Student: The target is a 2'-5' RNA ligase family protein from Bacteroidota.

Target sequence: MTVKKYFLAIVIPPPLFEKVEAVKQKLFEQNSLKGALRSPAHITLHRPFEWKEEKENELIETLSAFNFTPTFNVELNNFSFFEPRVIYVDVVPNNDLLNLYNALKLHAKKELKLFNEVNDMRGYHPHVTVAFRDLKKPMFYELKTCFENEKLTGIFAINNFSLLKLEKKWEVLKTFSFNNL

Starting binder: MEEEVEKFFEDIFTPEGEKKFYELAPEPEEREVIDKMLNAFYLGPFTKEIDKEFEELIEKIKKR

Predicted starting complex, target first:
Amino acid sequence: MTVKKYFLAIVIPPPLFEKVEAVKQKLFEQNSLKGALRSPAHITLHRPFEWKEEKENELIETLSAFNFTPTFNVELNNFSFFEPRVIYVDVVPNNDLLNLYNALKLHAKKELKLFNEVNDMRGYHPHVTVAFRDLKKPMFYELKTCFENEKLTGIFAINNFSLLKLEKKWEVLKTFSFNNL
Amino acid sequence: MEEEVEKFFEDIFTPEGEKKFYELAPEPEEREVIDKMLNAFYLGPFTKEIDKEFEELIEKIKKR
């Protein structure tokens, strides 16, 4: 029995994917920050959870049964900060994204017995992380002055979510489409 | 102090580090701080108040 780690996310599609990855690569080259390179650019929908790898097909089948409408657009809106630990690309507030998040939370709780929040009513702030875990406080404030006026914008359509699996790095294992009628 | 807290912070995002933290923080209220911190990181928002709670937990662990 091998237990592995997984999470659910919207993976940022091209061409915004390459733009976000370029920011992460620049931070690695200039500031030695590797933390965000362990995953493809994404918006988290469900926090990491453990699952028995021998039952991975069960996980995939259950997630494949998830239905969501509508297809909707997400907009990225420049850099923002969870002071003093995280630099991220902000997501414009979006009720469809919030509805997706809540629907997946309920589906995972009901069908998989997975809990996406410690306590209800904490909130959800979707974001695309570019620096965290290995970002020290002095470097955070230095980079904040650099990123406060940097631009990264774009709109993309969302009709799917992905299951990521932790190997050496986080890798997309399966992508699930919403409108499977 | 800050440097030591930063190392704990970095380590918790590994499977081995996460397990170690829950072993070092046996009290339910301590585990709640860990859960809250991780939840805030993955789902947002992460706040200075959450960061302070985590730093205080690390200080308590170090004194044991």

Tutor: All the structures and binding changes here are computed predictions rather than measurements.

Student: Assuming a design with F41Y and L43N were built, would it beat the starting binder at binding the target?

Tutor: Probably not; it is predicted to fall short. In the binder's third helix, Leu43 rests against the target's Thr44, Tyr101, Asn116 and Tyr124. Asn43 keeps only Tyr124 of these, adding a hydrogen bond to target Glu117. Binder Tyr41 loses the phenylalanine's contacts with target Arg85 and His127, so either mutation could be responsible. The starting binder remains the running best.

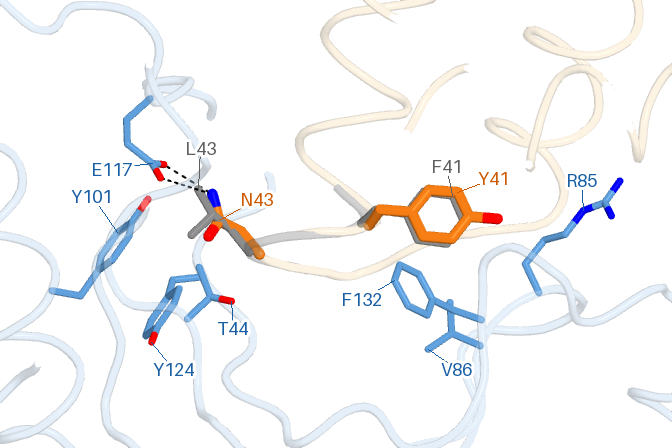
L43N and F41Y, old side chains gray and new ones orange, with target residues including Tyr101, Glu117 and Phe132 in blue. The close-ups each come from a single predicted structure, whose polar contacts are dashed; the discussion ignores those that don't recur across predictions.

Student: Would E2H, F9L and F41Y together change binding from the running best?

Tutor: Yes, it is predicted to weaken. In the binder's first helix, position 2 has no lasting target contact either way, while Leu9 loses Phe9's faint touch on target Arg85. Binder Tyr41 retains the phenylalanine's contacts this time, so the contacts explain little.

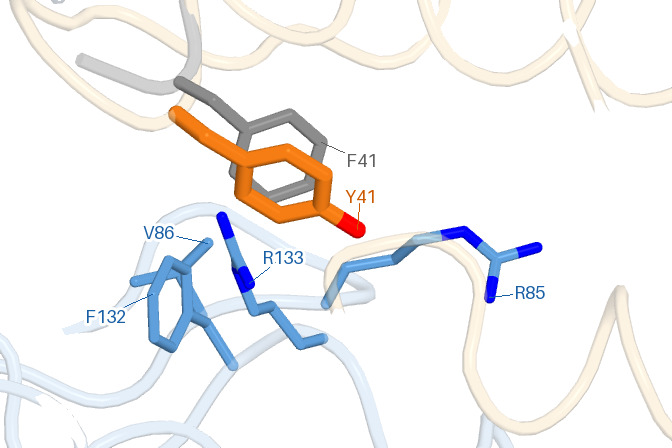
F41Y with target Arg85, Val86, Phe132 and Arg133.

Student: Would you expect E32K, L43I and K48M to destabilise the complex?

Tutor: Yes, I would expect that. Binder Ile43, branching closer to the backbone than leucine, loses target Thr44 and Asn116. In the binder's fourth helix, Met48 still meets target Glu83 but cannot form lysine's salt bridge. Either loss may matter, while binder position 32 stays unengaged.

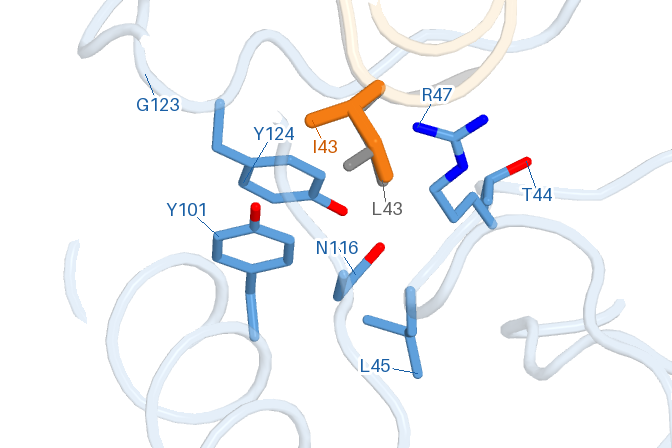
L43I with target Thr44, Tyr101, Asn116 and Tyr124.

Student: Say we engineer E32N into the binder. Gain, loss, or no real change in binding?

Tutor: No real change is predicted. Unlike the glutamate, Asn32 in the binder's third helix hydrogen-bonds to target Asp120, and binder Lys36 picks up target Met121. Perhaps the new bond merely replaces one to water. The mutation is not kept.

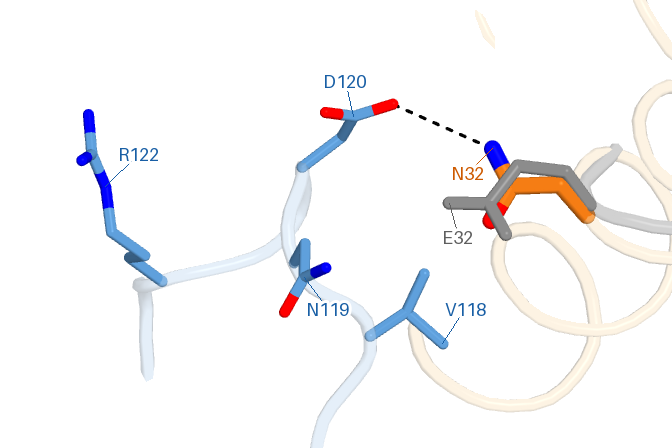
E32N with target Val118, Asn119, Asp120 and Arg122.

Student: If the L43A design were built, would it outdo the running best?

Tutor: Probably not; its predicted binding falls far short. Binder Ala43 keeps the backbone hydrogen bond with target His125 and still reaches Tyr101 and Tyr124, but loses Thr44 and Asn116. Binder Asp51 also loses its packing against target Arg85. A methyl group seems too small to fill leucine's space.

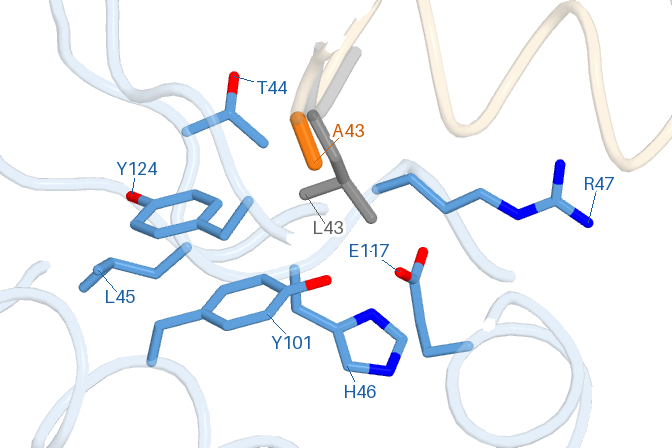
L43A with target Thr44, Tyr101 and Tyr124.

Student: Would Y42D leave the binder holding the target any differently?

Tutor: Yes, far more weakly, by the prediction. Tyr42, in the binder's third helix, lies against target Arg47 and Pro48, with a backbone hydrogen bond to Thr44. The aspartate design cannot be placed reliably, so its contacts are unknown. A short, charged group plausibly cannot replace the ring's broad surface, even near an arginine.

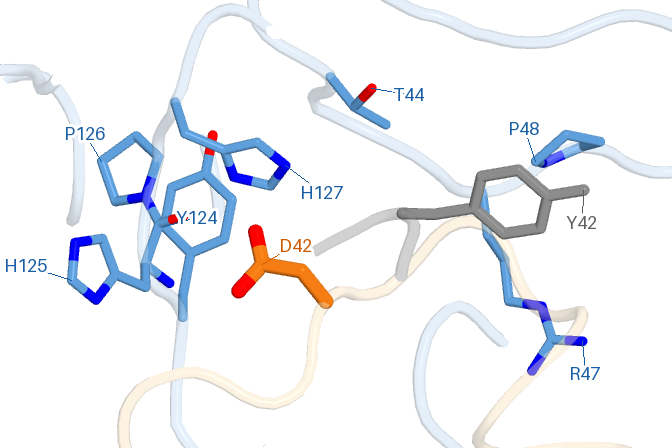
Y42D laid onto the earlier design's pose, with target Thr44, Arg47 and Pro48.

Student: Would you expect E32K, D35N and F46Y to destabilise the complex?

Tutor: No, it is predicted to be stabilised, and this becomes the running best. In the binder's loop after helix three, Tyr46 sits against target Phe82 and Arg85, as phenylalanine does. Binder Asn35 trades the aspartate's contact with target Val118 for a light touch on Arg47, and binder Lys32 stays free. Elsewhere, binder Glu10 gains target Arg133. No single mutation can take the credit; all three carry forward.

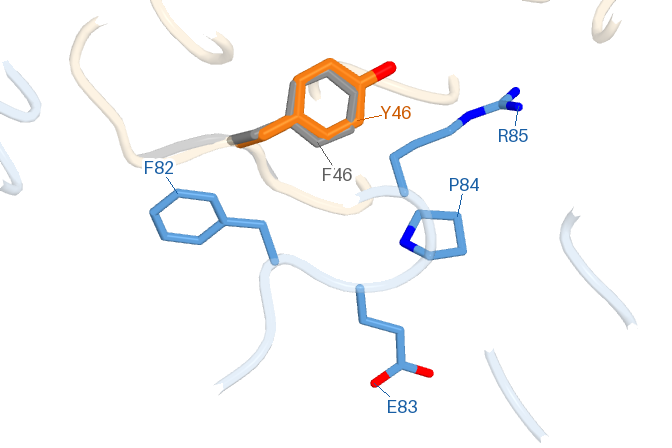
F46Y with target Phe82, Glu83, Pro84 and Arg85.

Student: Say we introduce T14S, L43N and P45N. Gain, loss, or no real change?

Tutor: A large predicted loss. Binder Asn43 swaps leucine's packing for a hydrogen bond to target Tyr101. In the following loop, Asn45 loses proline's contacts with target Phe82 and His125, though it bonds to the backbone of Arg122 and Gly123. Binder position 14 only grazes the target either way. The new polar bonds apparently cannot repay the lost nonpolar contact.

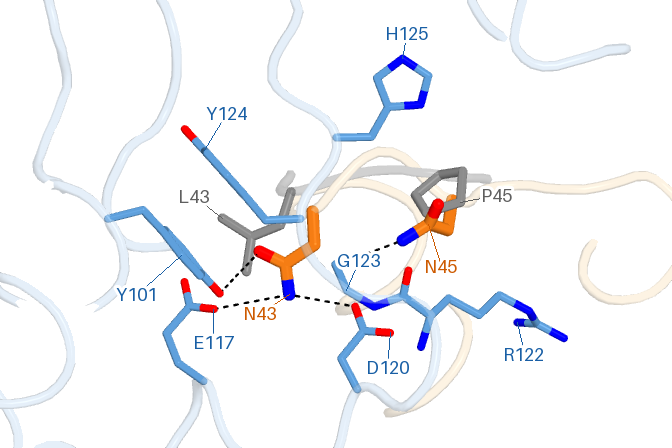
L43N and P45N with target Tyr101, Arg122, Gly123 and His125.

Student: Assuming the E10D design were built, would it beat the running best?

Tutor: Probably not; weaker binding is expected. Glu10, in the binder's first helix, leans on target Arg133 and Asp134. Aspartate, one carbon shorter, instead forms a salt bridge with target Lys136, and binder Phe9 loses Arg133 too. The charge is unchanged, which suggests that reach matters here.

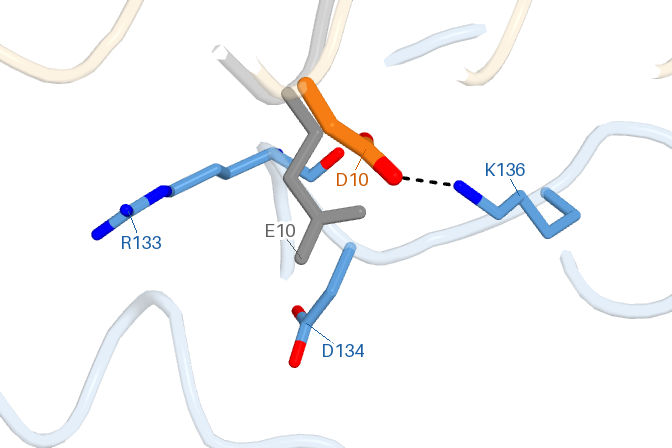
E10D with target Arg133, Asp134 and Lys136.

Student: Would P45G with E55Q bind any differently from the running best?

Tutor: Yes, more weakly in the model. Binder Pro45 fits against target Phe82, Arg122 and His125, which the more flexible glycine only skims. In the binder's fourth helix, neutral Gln55 gives up glutamate's salt bridges to target Arg85 and Lys137. Both are plausible costs, and this design cannot separate them.

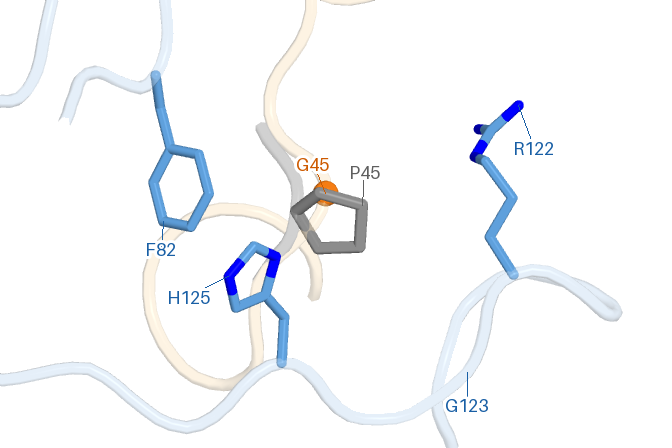
P45G with target Phe82, Arg122, Gly123 and His125.

Student: Would you expect D51L to destabilise the complex?

Tutor: Yes, lower stability is predicted. Asp51, in the binder's fourth helix, forms salt bridges with target Arg85 and Lys137; leucine retains only the contact with target Pro84. Elsewhere the binder gains contacts with target Arg47 but loses some with Arg133 and Asp134. The positive patch appears to want an acidic partner.

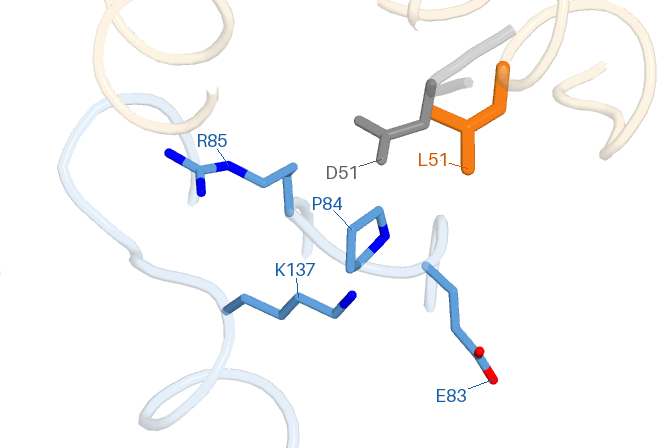
D51L with target Pro84, Arg85 and Lys137.

Student: Say we engineer in F41I. Gain, loss, or no real change?

Tutor: A predicted gain, so F41I joins the running best. Binder Ile41 keeps the contact with target Phe132 and the backbone hydrogen bond to His127, while letting go of Val86. Nearby, binder Leu43 regains target Thr44. The smaller hydrophobic side chain may let this stretch of helix settle more snugly.

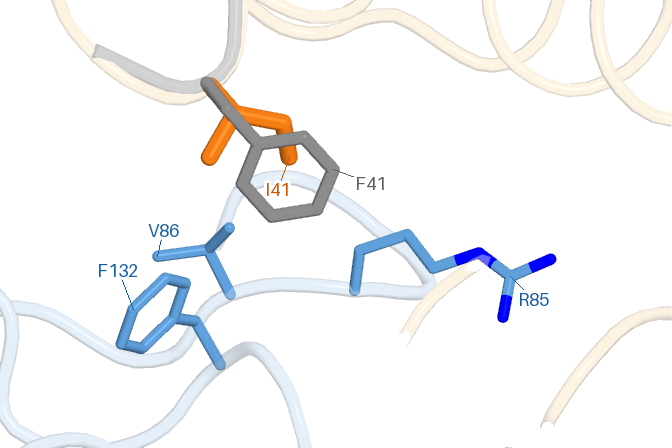
F41I with target Arg85, Val86 and Phe132.

Student: Would a design built with K19S, L38Q and A40G beat the running best?

Tutor: Probably not; it is predicted to bind less well. Binder Gln38 hydrogen-bonds to target Arg47, which leucine only brushes, but binder Asn39 stops nestling against that arginine. Binder Gly40 loses alanine's faint touch on target Arg122, and binder Pro45 shifts from Arg122 to Gly123. Binder position 19 has no steady partner either way. The cause remains unclear.

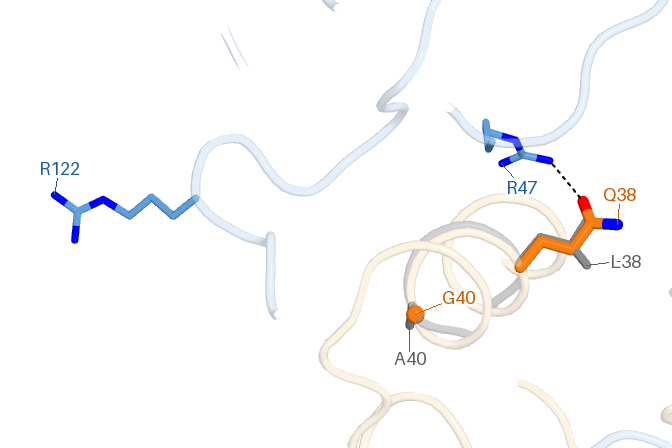
L38Q and A40G with target Arg47 and Arg122.

Student: Would A40G with K62M bind any differently from the running best?

Tutor: Yes, more strongly by the prediction, and both carry forward. Gly40, in the binder's third helix, only grazes target Phe82, and binder position 62 has no lasting contact before or after. However, binder Asn35 now hydrogen-bonds to target Arg47, and binder Leu38 settles against it. The benefit may be indirect, and neither mutation is tested alone.

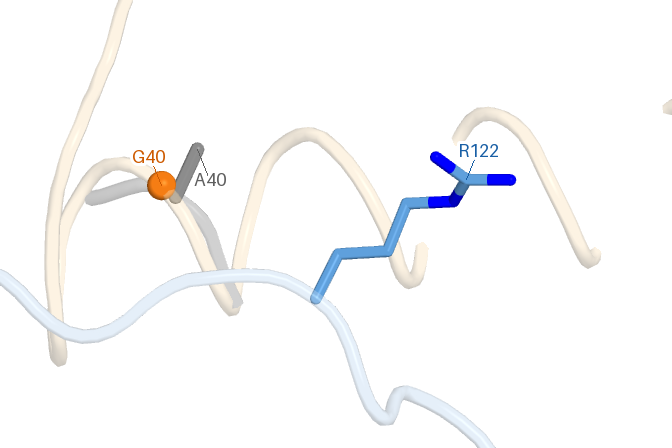
A40G with target Arg122.

Student: Would you expect N35I and D51Y to destabilise the complex?

Tutor: Yes, severely, according to the prediction. This design has no dependable placement, so its contacts are unknown. Isoleucine's side chain cannot reproduce binder Asn35's hydrogen bonding to target Arg47, and tyrosine lacks the charge that pairs binder Asp51 with target Arg85 and Lys137. Either or both could account for it.

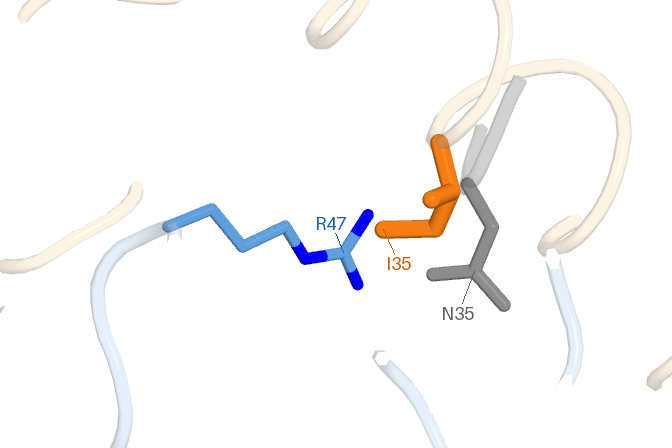
N35I laid onto the earlier design's pose, with target Arg47.

Student: Say we introduce E6D, P15K and Y42L. Gain, loss, or no real change?

Tutor: A predicted loss. Binder Asp6 preserves the salt bridge to target Arg85, but Lys15, in the binder's second helix, loses proline's contacts with target Lys5 and Leu166. Binder Leu42 only skims target Arg47 and Pro48, and binder Asn35 and Leu38 also loosen from Arg47. New contacts, including those with target Lys136, apparently fail to compensate.

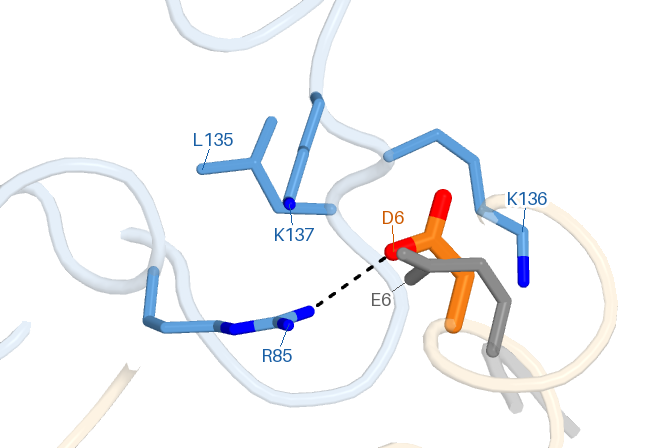
E6D with target Arg85, Leu135, Lys136 and Lys137.

Student: Which design is best overall?

Tutor: The one carrying E32K, D35N, A40G, F41I, F46Y and K62M. It is predicted to bind far better than the starting binder, and its interface is confidently modelled.

Final binder: MEEEVEKFFEDIFTPEGEKKFYELAPEPEERKVINKMLNGIYLGPYTKEIDKEFEELIEKIMKR

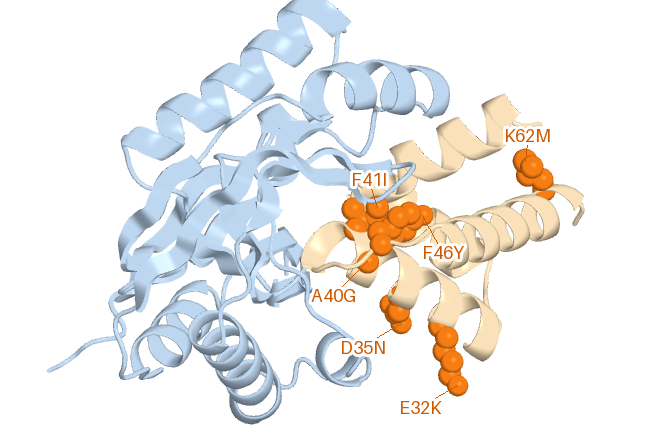
The whole final complex, target pale blue and binder pale orange, with side chains that differ from the start as orange spheres.

Student: What does this target want from a binder?

Tutor: The predictions favor a well-fitted hydrophobic stretch at the end of the binder's third helix: Ile41 against target Phe132, aromatic Tyr42 against Arg47 and Pro48, and Leu43 against Thr44, Tyr101 and Tyr124. Backbone hydrogen bonds tie this region to target His125 and His127. In the binder's next loop, Pro45 meets target His125, and a ring at position 46 meets target Phe82 and Arg85.

Around that core, they favor matched polar partners: acidic binder Asp51 and Glu55 facing target Arg85 and Lys137, binder Lys48 facing target Glu83, binder Asn35 and Asn39 bonding to target Arg47, and binder Glu10 reaching target Arg133. Several of these preferences rest only on contacts or combined mutations.

The clearest predicted warnings come from single mutations in the binder: avoid shrinking Leu43 to alanine, replacing Tyr42 with aspartate, shortening Glu10, or trading Asp51's charge for leucine. An added hydrogen bond alone is no promise of stronger predicted binding, especially when packing is lost with it.